# Designing a minibinder for a 2Fe-2S ferredoxin

The target is a 2Fe-2S ferredoxin from Cytophagales.

Target sequence: MPRILIRNLNDKVVTAKDNSTSILNIIHESGIDWMHACGAKGRCTSCKMIVHEGLDKMGEDSEAEKRFRAMGRLKDNQRLACQNQLTADLEVSVAEENKFPHMNYSE

Starting binder: GFFKELIKEEKETAKELGEKSKELFEEFVKDFEDFLKHVPRPYYKQMVYMFKFEEDEIIESFDELNDEEKKEVKKQFDKLFENMLKLLQ

Modelled complex:
Amino acid sequence: MPRILIRNLNDKVVTAKDNSTSILNIIHESGIDWMHACGAKGRCTSCKMIVHEGLDKMGEDSEAEKRFRAMGRLKDNQRLACQNQLTADLEVSVAEENKFPHMNYSE
Amino acid sequence: GFFKELIKEEKETAKELGEKSKELFEEFVKDFEDFLKHVPRPYYKQMVYMFKFEEDEIIESFDELNDEEKKEVKKQFDKLFENMLKLLQ
């Protein structure tokens, strides 16, 4: 099963139990809070991941990602956790603007 | 409690919206309510500010709405956020 390493949560490793669901759901089911201001509907970028490793193995942009990328709201190394399934190992970070005030991030 | 007042404020602000705009607005409020259930109560005010920061991008994504409808729903979002901040004073 593929894994997610979250660098700025002290290299926390999350393993997919079910790869038929979104990366966001995998993170949440592991007990990790992750922003999703639009309710995971692809209407915002608050669930974005900064992808350090594994970006080249992720699939094509979803329609939401294409729109936000064209608007300049999603950088080349960013993908939306709610719009993608975990198909290969990833190393990611939470973007500074999407950090929760009650969590302790390592960076 | 806060959630009962949130639903009350949602219903009052949604009265002035057309059917499609109302559906999108109510969907947002339900999702925001579900989101807050994951957050400790002392942080609700900070979460409201974080969601308010995302407001314009969320409204712009409402492809179902024309520009005038987006302006109207923005007024109701702004009103909702202002009222939530008052409840959290």

Nothing here is measured in a lab: the structures are predicted, and each outcome is judged by a computed score.

## Around target Met35 and Pro101

What does F35Y, in helix 2, do to the starting design, our first reference?

Prediction: It destabilizes the complex. Binder Phe35 rests against target Met35, His36 and Phe100, whereas the tyrosine design cannot be placed reliably. The added hydroxyl may suit this largely nonpolar patch poorly.

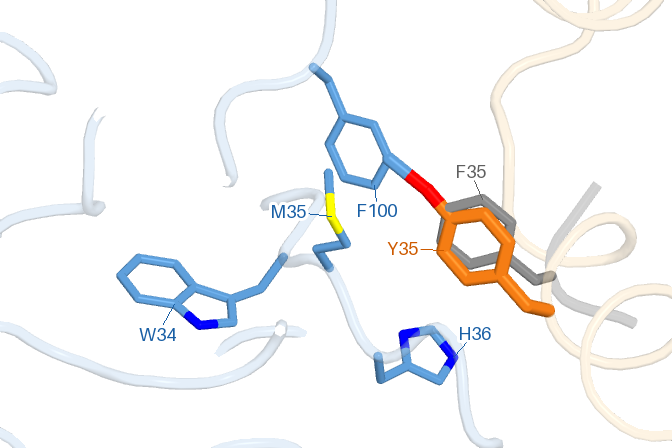
F35Y, with the old side chain gray, the new one orange, and target Trp34, Met35, His36 and Phe100 blue. Only one of the repeated predictions is pictured each time, with dashes for its possible hydrogen bonds; the text goes by what most predictions agree on, which may be fewer bonds.

How does Y43E, in helix 3, fare?

Prediction: The modelled interaction gets weaker. Binder Tyr43 lies against target Pro101 and His102, rings that an aromatic side chain probably covers better than glutamate can. The mutant's position is uncertain.

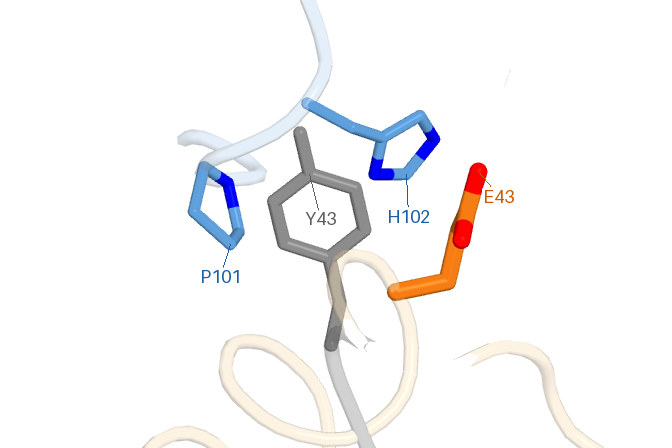
Y43E, overlaid on the reference pose beside target Pro101 and His102.

What follows from Q46V+F51L+E64M, in helix 3 and the next loop?

Prediction: The design is far inferior by the score, with no dependable pose. In the reference, binder Gln46 touches target Pro101, Phe51 meets target Met35 and Ala37, and Glu64 forms a salt bridge with target Arg43. Any of the mutations could be responsible.

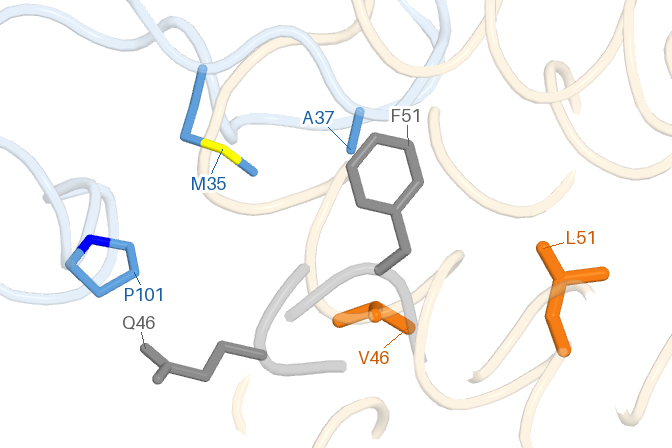
F51L and Q46V, overlaid on the reference pose near target Met35, Ala37 and Pro101.

And M50D+I58N+S61D, all in helix 3?

Prediction: The complex is greatly destabilized, and its arrangement is unclear. Binder Met50 and Ile58 originally cover target Met35 and Cys38, while Ser61 hydrogen-bonds through its backbone to target Arg43. Making two nonpolar contacts polar is plausibly costly, though the three effects cannot be separated.

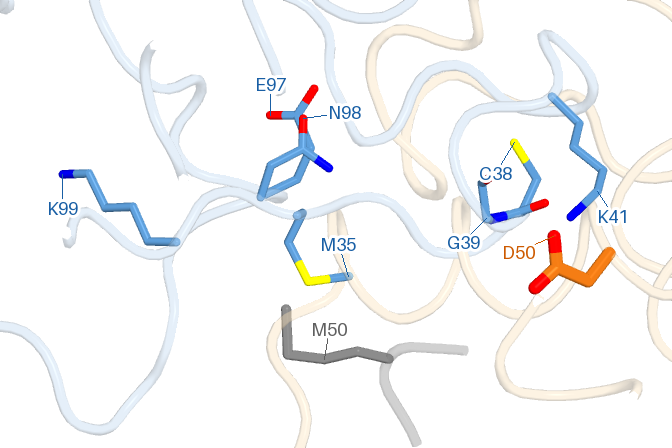
M50D, overlaid on the reference pose with target residues including Met35, Glu97 and Asn98.

## The two helices and their connecting loop

What happens with F53R, midway along helix 3?

Prediction: The modelled interaction gets much stronger, and this design becomes the reference. Binder Phe53 has no consistent partner, but arginine reaches target Glu97, hydrogen-bonding to its backbone and to neighbouring Asn98. A long hydrogen-bond donor seems well matched to this polar loop.

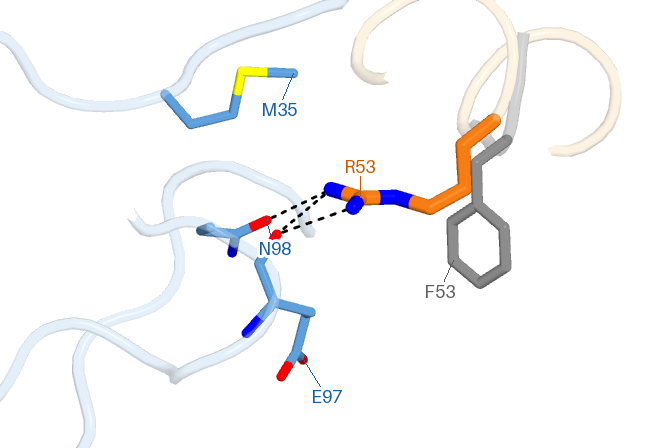
F53R with target Met35, Glu97 and Asn98.

How does the connecting loop respond to V39Q?

Prediction: The mutation strongly destabilizes the complex. Binder Val39 leans on target His102, and with glutamine no trustworthy pose emerges. This reference may rely on a compact nonpolar residue here.

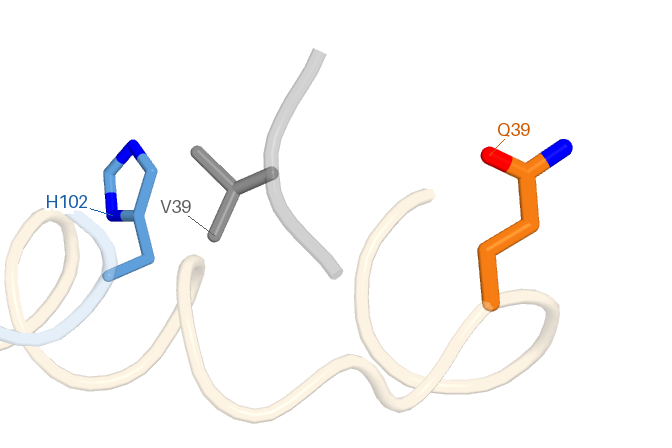
V39Q, overlaid on the reference pose beside target His102.

What about F28D, in helix 2?

Prediction: By the score, it is inferior. Binder Phe28 only grazes target Ala37, and aspartate only grazes target Cys38, so the new charge apparently finds no partner. Elsewhere, binder Ser61 loses a hydrogen bond to the backbone of target Arg43.

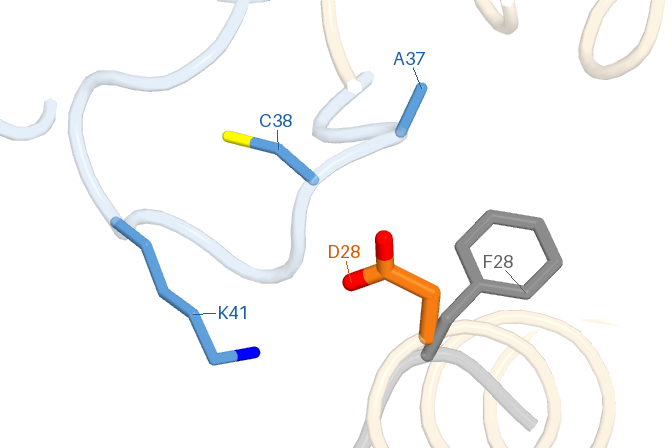
F28D with target Ala37, Cys38 and Lys41.

Where does M47A+M50F+R53K, in helix 3, lead?

Prediction: To a much weaker modelled interaction. Binder Ala47 gives up methionine's packing against target Phe100 and Pro101, and Lys53 lacks arginine's hydrogen bonds. Binder Phe50 still meets target Met35. Both losses could matter, but neither is tested alone.

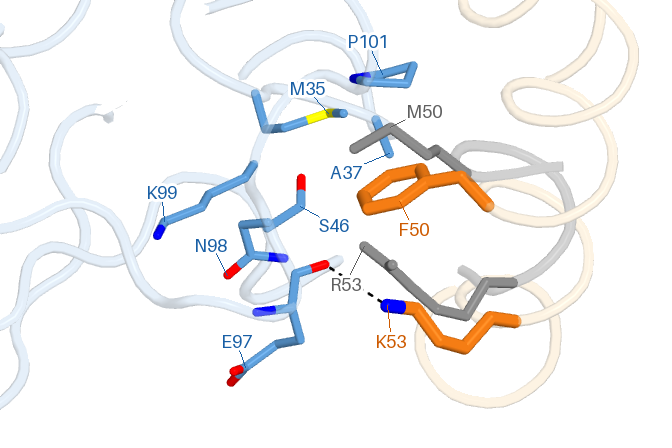
M50F and R53K with target residues including Met35, Ser46, Glu97 and Asn98.

## Around target His36 and Thr45

What does F35Y do now that the binder carries Arg53?

Prediction: It again destabilizes the complex. Tyrosine keeps the contacts with target His36 and Phe100 and adds a hydrogen bond to the backbone of target Trp34, while binder Met47 slips off target Pro101. The bond may not repay the cost of taking the hydroxyl out of water.

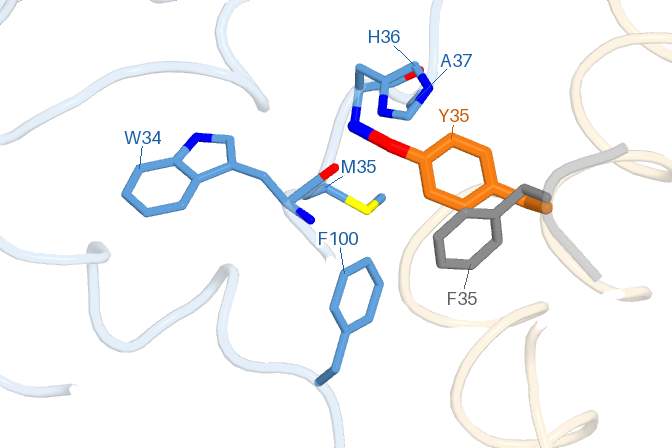
F35Y with target Trp34, Met35, His36, Ala37 and Phe100.

How does the charge reversal E57R, in helix 3, compare?

Prediction: It is inferior by the score. Binder Glu57 hydrogen-bonds to target Thr45 and forms a salt bridge with target Arg73. Arginine retains the packing but puts a positive charge beside that target arginine, probably turning attraction into repulsion.

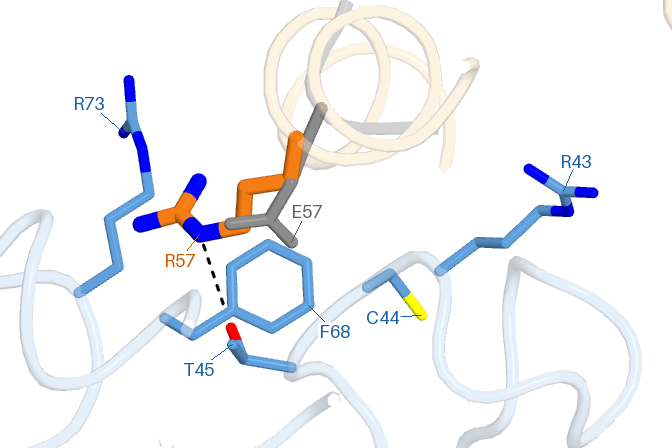
E57R with target Arg43, Cys44, Thr45, Phe68 and Arg73.

What comes of F35E+R53K+I58V, across both helices?

Prediction: The modelled interaction weakens sharply. Binder Glu35 hydrogen-bonds to target His36 but leaves target Phe100. Binder Lys53 finds no lasting contact, and Val58 merely brushes target Cys38, which isoleucine packs against. The new bonds seem unable to offset these combined losses.

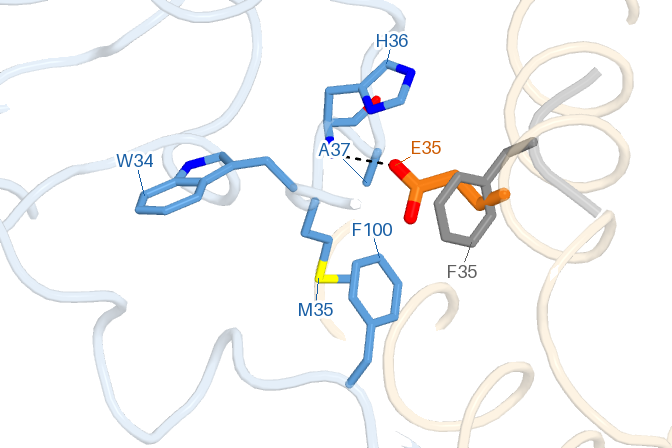
F35E with target Trp34, Met35, His36, Ala37 and Phe100.

And F35L+H38K+E54Y, also across both helices?

Prediction: The trio stabilizes the complex and is carried forward. Binder Leu35 preserves packing against target His36 and Phe100, while Lys38 turns a marginal contact with target Asp33 into a salt bridge. Binder Tyr54 spreads over target Cys44, Thr45 and Ser46 and hydrogen-bonds to target Asn98, where glutamate meets only target Ala37 and Ser46. The credit belongs to the set.

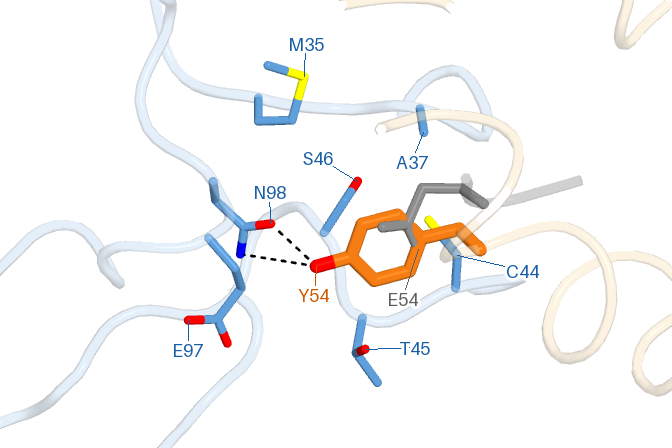
E54Y with target residues including Cys44, Thr45, Ser46 and Asn98.

## Target Pro101 and the loop from Ala37 to Arg43

What is the effect of Q46E, in helix 3?

Prediction: The score is about level, so the reference stays. Binder Gln46 skims target Pro101, and glutamate packs against it more fully. Their similar shapes may matter more here than charge.

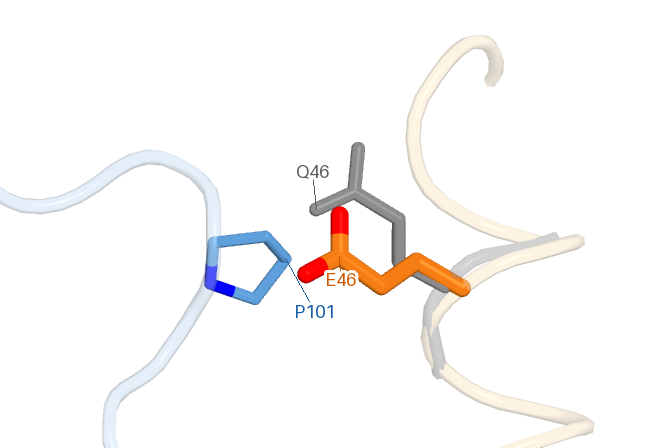
Q46E beside target Pro101.

What about F62Y, in the loop after helix 3?

Prediction: The modelled interaction is essentially unchanged, and the mutation is not kept. Either ring lies against target Arg43, and the hydroxyl gains no hydrogen bond to the target.

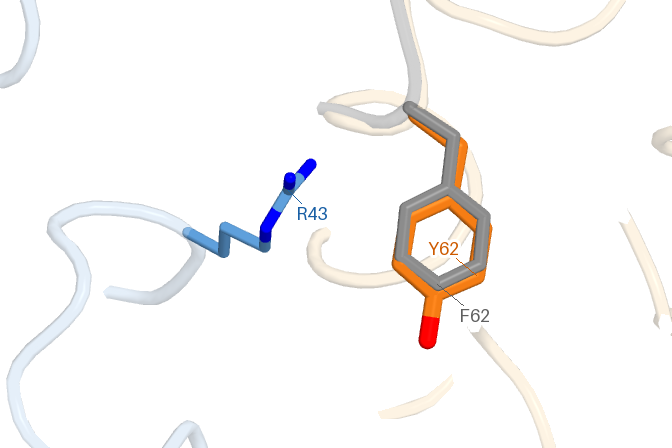
F62Y beside target Arg43.

How does E27R+F51K+E57A, spanning both helices, turn out?

Prediction: It destabilizes the complex, and the binder sits differently. The salt bridges from binder Glu27 to target Lys41 and from binder Glu57 to target Arg73 disappear, and Lys51 loses phenylalanine's contact with target Ala37. Poorer charge matching is a plausible cause, though the shifted pose complicates the comparison.

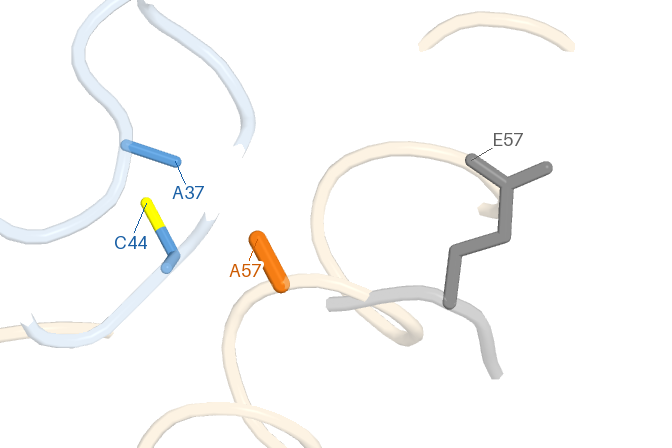
E57A near target Ala37 and Cys44, with the old binder overlaid on the new pose.

What does F28Q do in helix 2?

Prediction: It is superior by the score and gives the new reference. Glutamine replaces a glancing contact with a hydrogen bond to the backbone of target Ala37, and binder Phe32 now packs against that alanine too. Unlike aspartate, glutamine is neutral, longer and able to donate hydrogen bonds, which may explain their opposite outcomes.

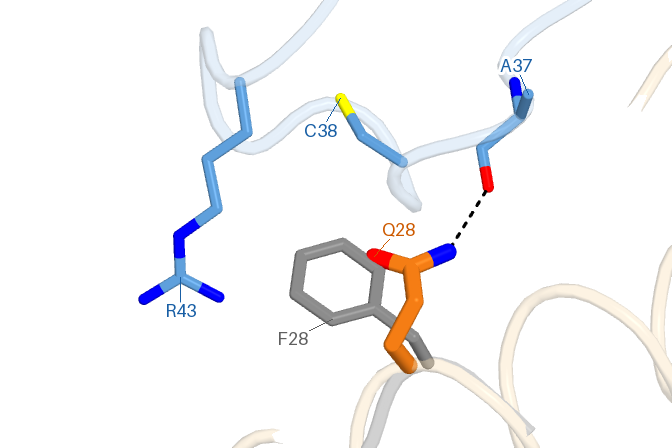
F28Q with target Ala37, Cys38 and Arg43.

What results from E27M+P40H+F62K, in helix 2 and two loops?

Prediction: The complex is heavily destabilized. Binder Met27 cannot keep the salt bridge that glutamate now makes with target Arg43, and Lys62 brings a like charge to that arginine in place of a ring. Binder His40 also loses proline's contact with target His102. All three may contribute.

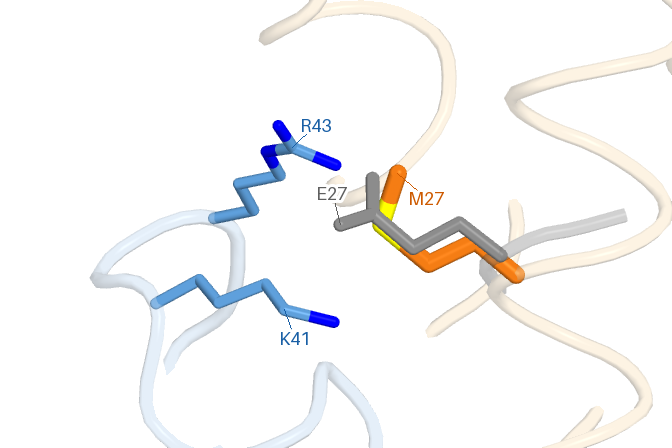
E27M with target Lys41 and Arg43.

How does F32M+V39Q+F51E, in both helices and the loop between, compare?

Prediction: It roughly ties with the reference, which stays. Binder Met32 loosens the contact with target Ala37, and Gln39 keeps target Phe100 but leaves target His102. Binder Glu51 lightly touches the target where Phe51 has no steady partner. The contacts do not explain why V39Q is tolerated in this setting.

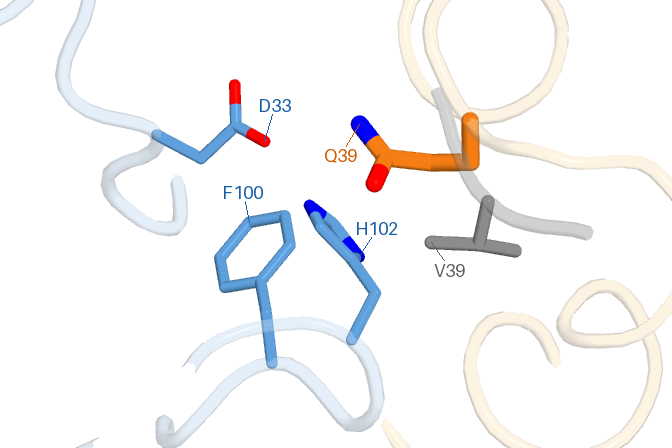
V39Q with target Asp33, Phe100 and His102.

## The whole interface

The best design carries F28Q+F35L+H38K+F53R+E54Y and is predicted to form a far more stable complex than the starting binder.

Final sequence: GFFKELIKEEKETAKELGEKSKELFEEQVKDFEDLLKKVPRPYYKQMVYMFKRYEDEIIESFDELNDEEKKEVKKQFDKLFENMLKLLQ

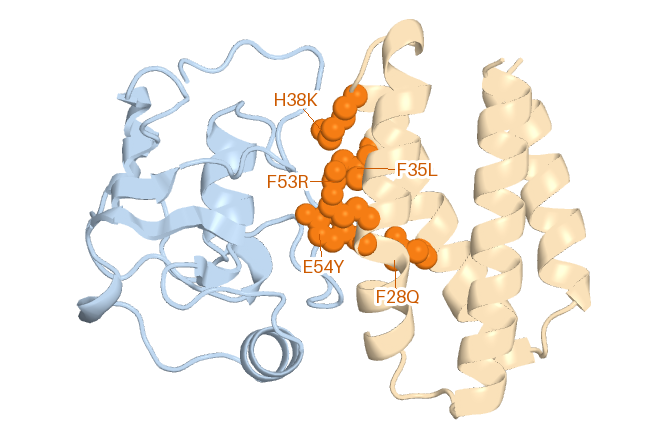
The final complex, with the target pale blue, the binder pale orange and the mutated side chains as orange spheres.

The predictions favor nonpolar cover for target Met35, His36 and Phe100 through His102: leucine or phenylalanine at binder position 35, an aromatic ring at 43 and, on evidence from combined mutations, methionines at 47 and 50. Binder Ile58 similarly covers target Cys38.

Around this patch, they favor long side chains that hydrogen-bond to the target backbone, namely binder Arg53 and Gln28, and an acid at 57 facing target Arg73. Binder Lys38, Tyr54 and Glu27 also fit their partners, though they are tested only in groups. Binder position 46 tolerates glutamate, and 62 tolerates tyrosine.

They disfavor tyrosine at binder position 35, aspartate at 28, glutamate at 43 and positive charges beside the target's arginines. Valine is the safer choice at 39, where glutamine's predicted effect depends on the rest of the design.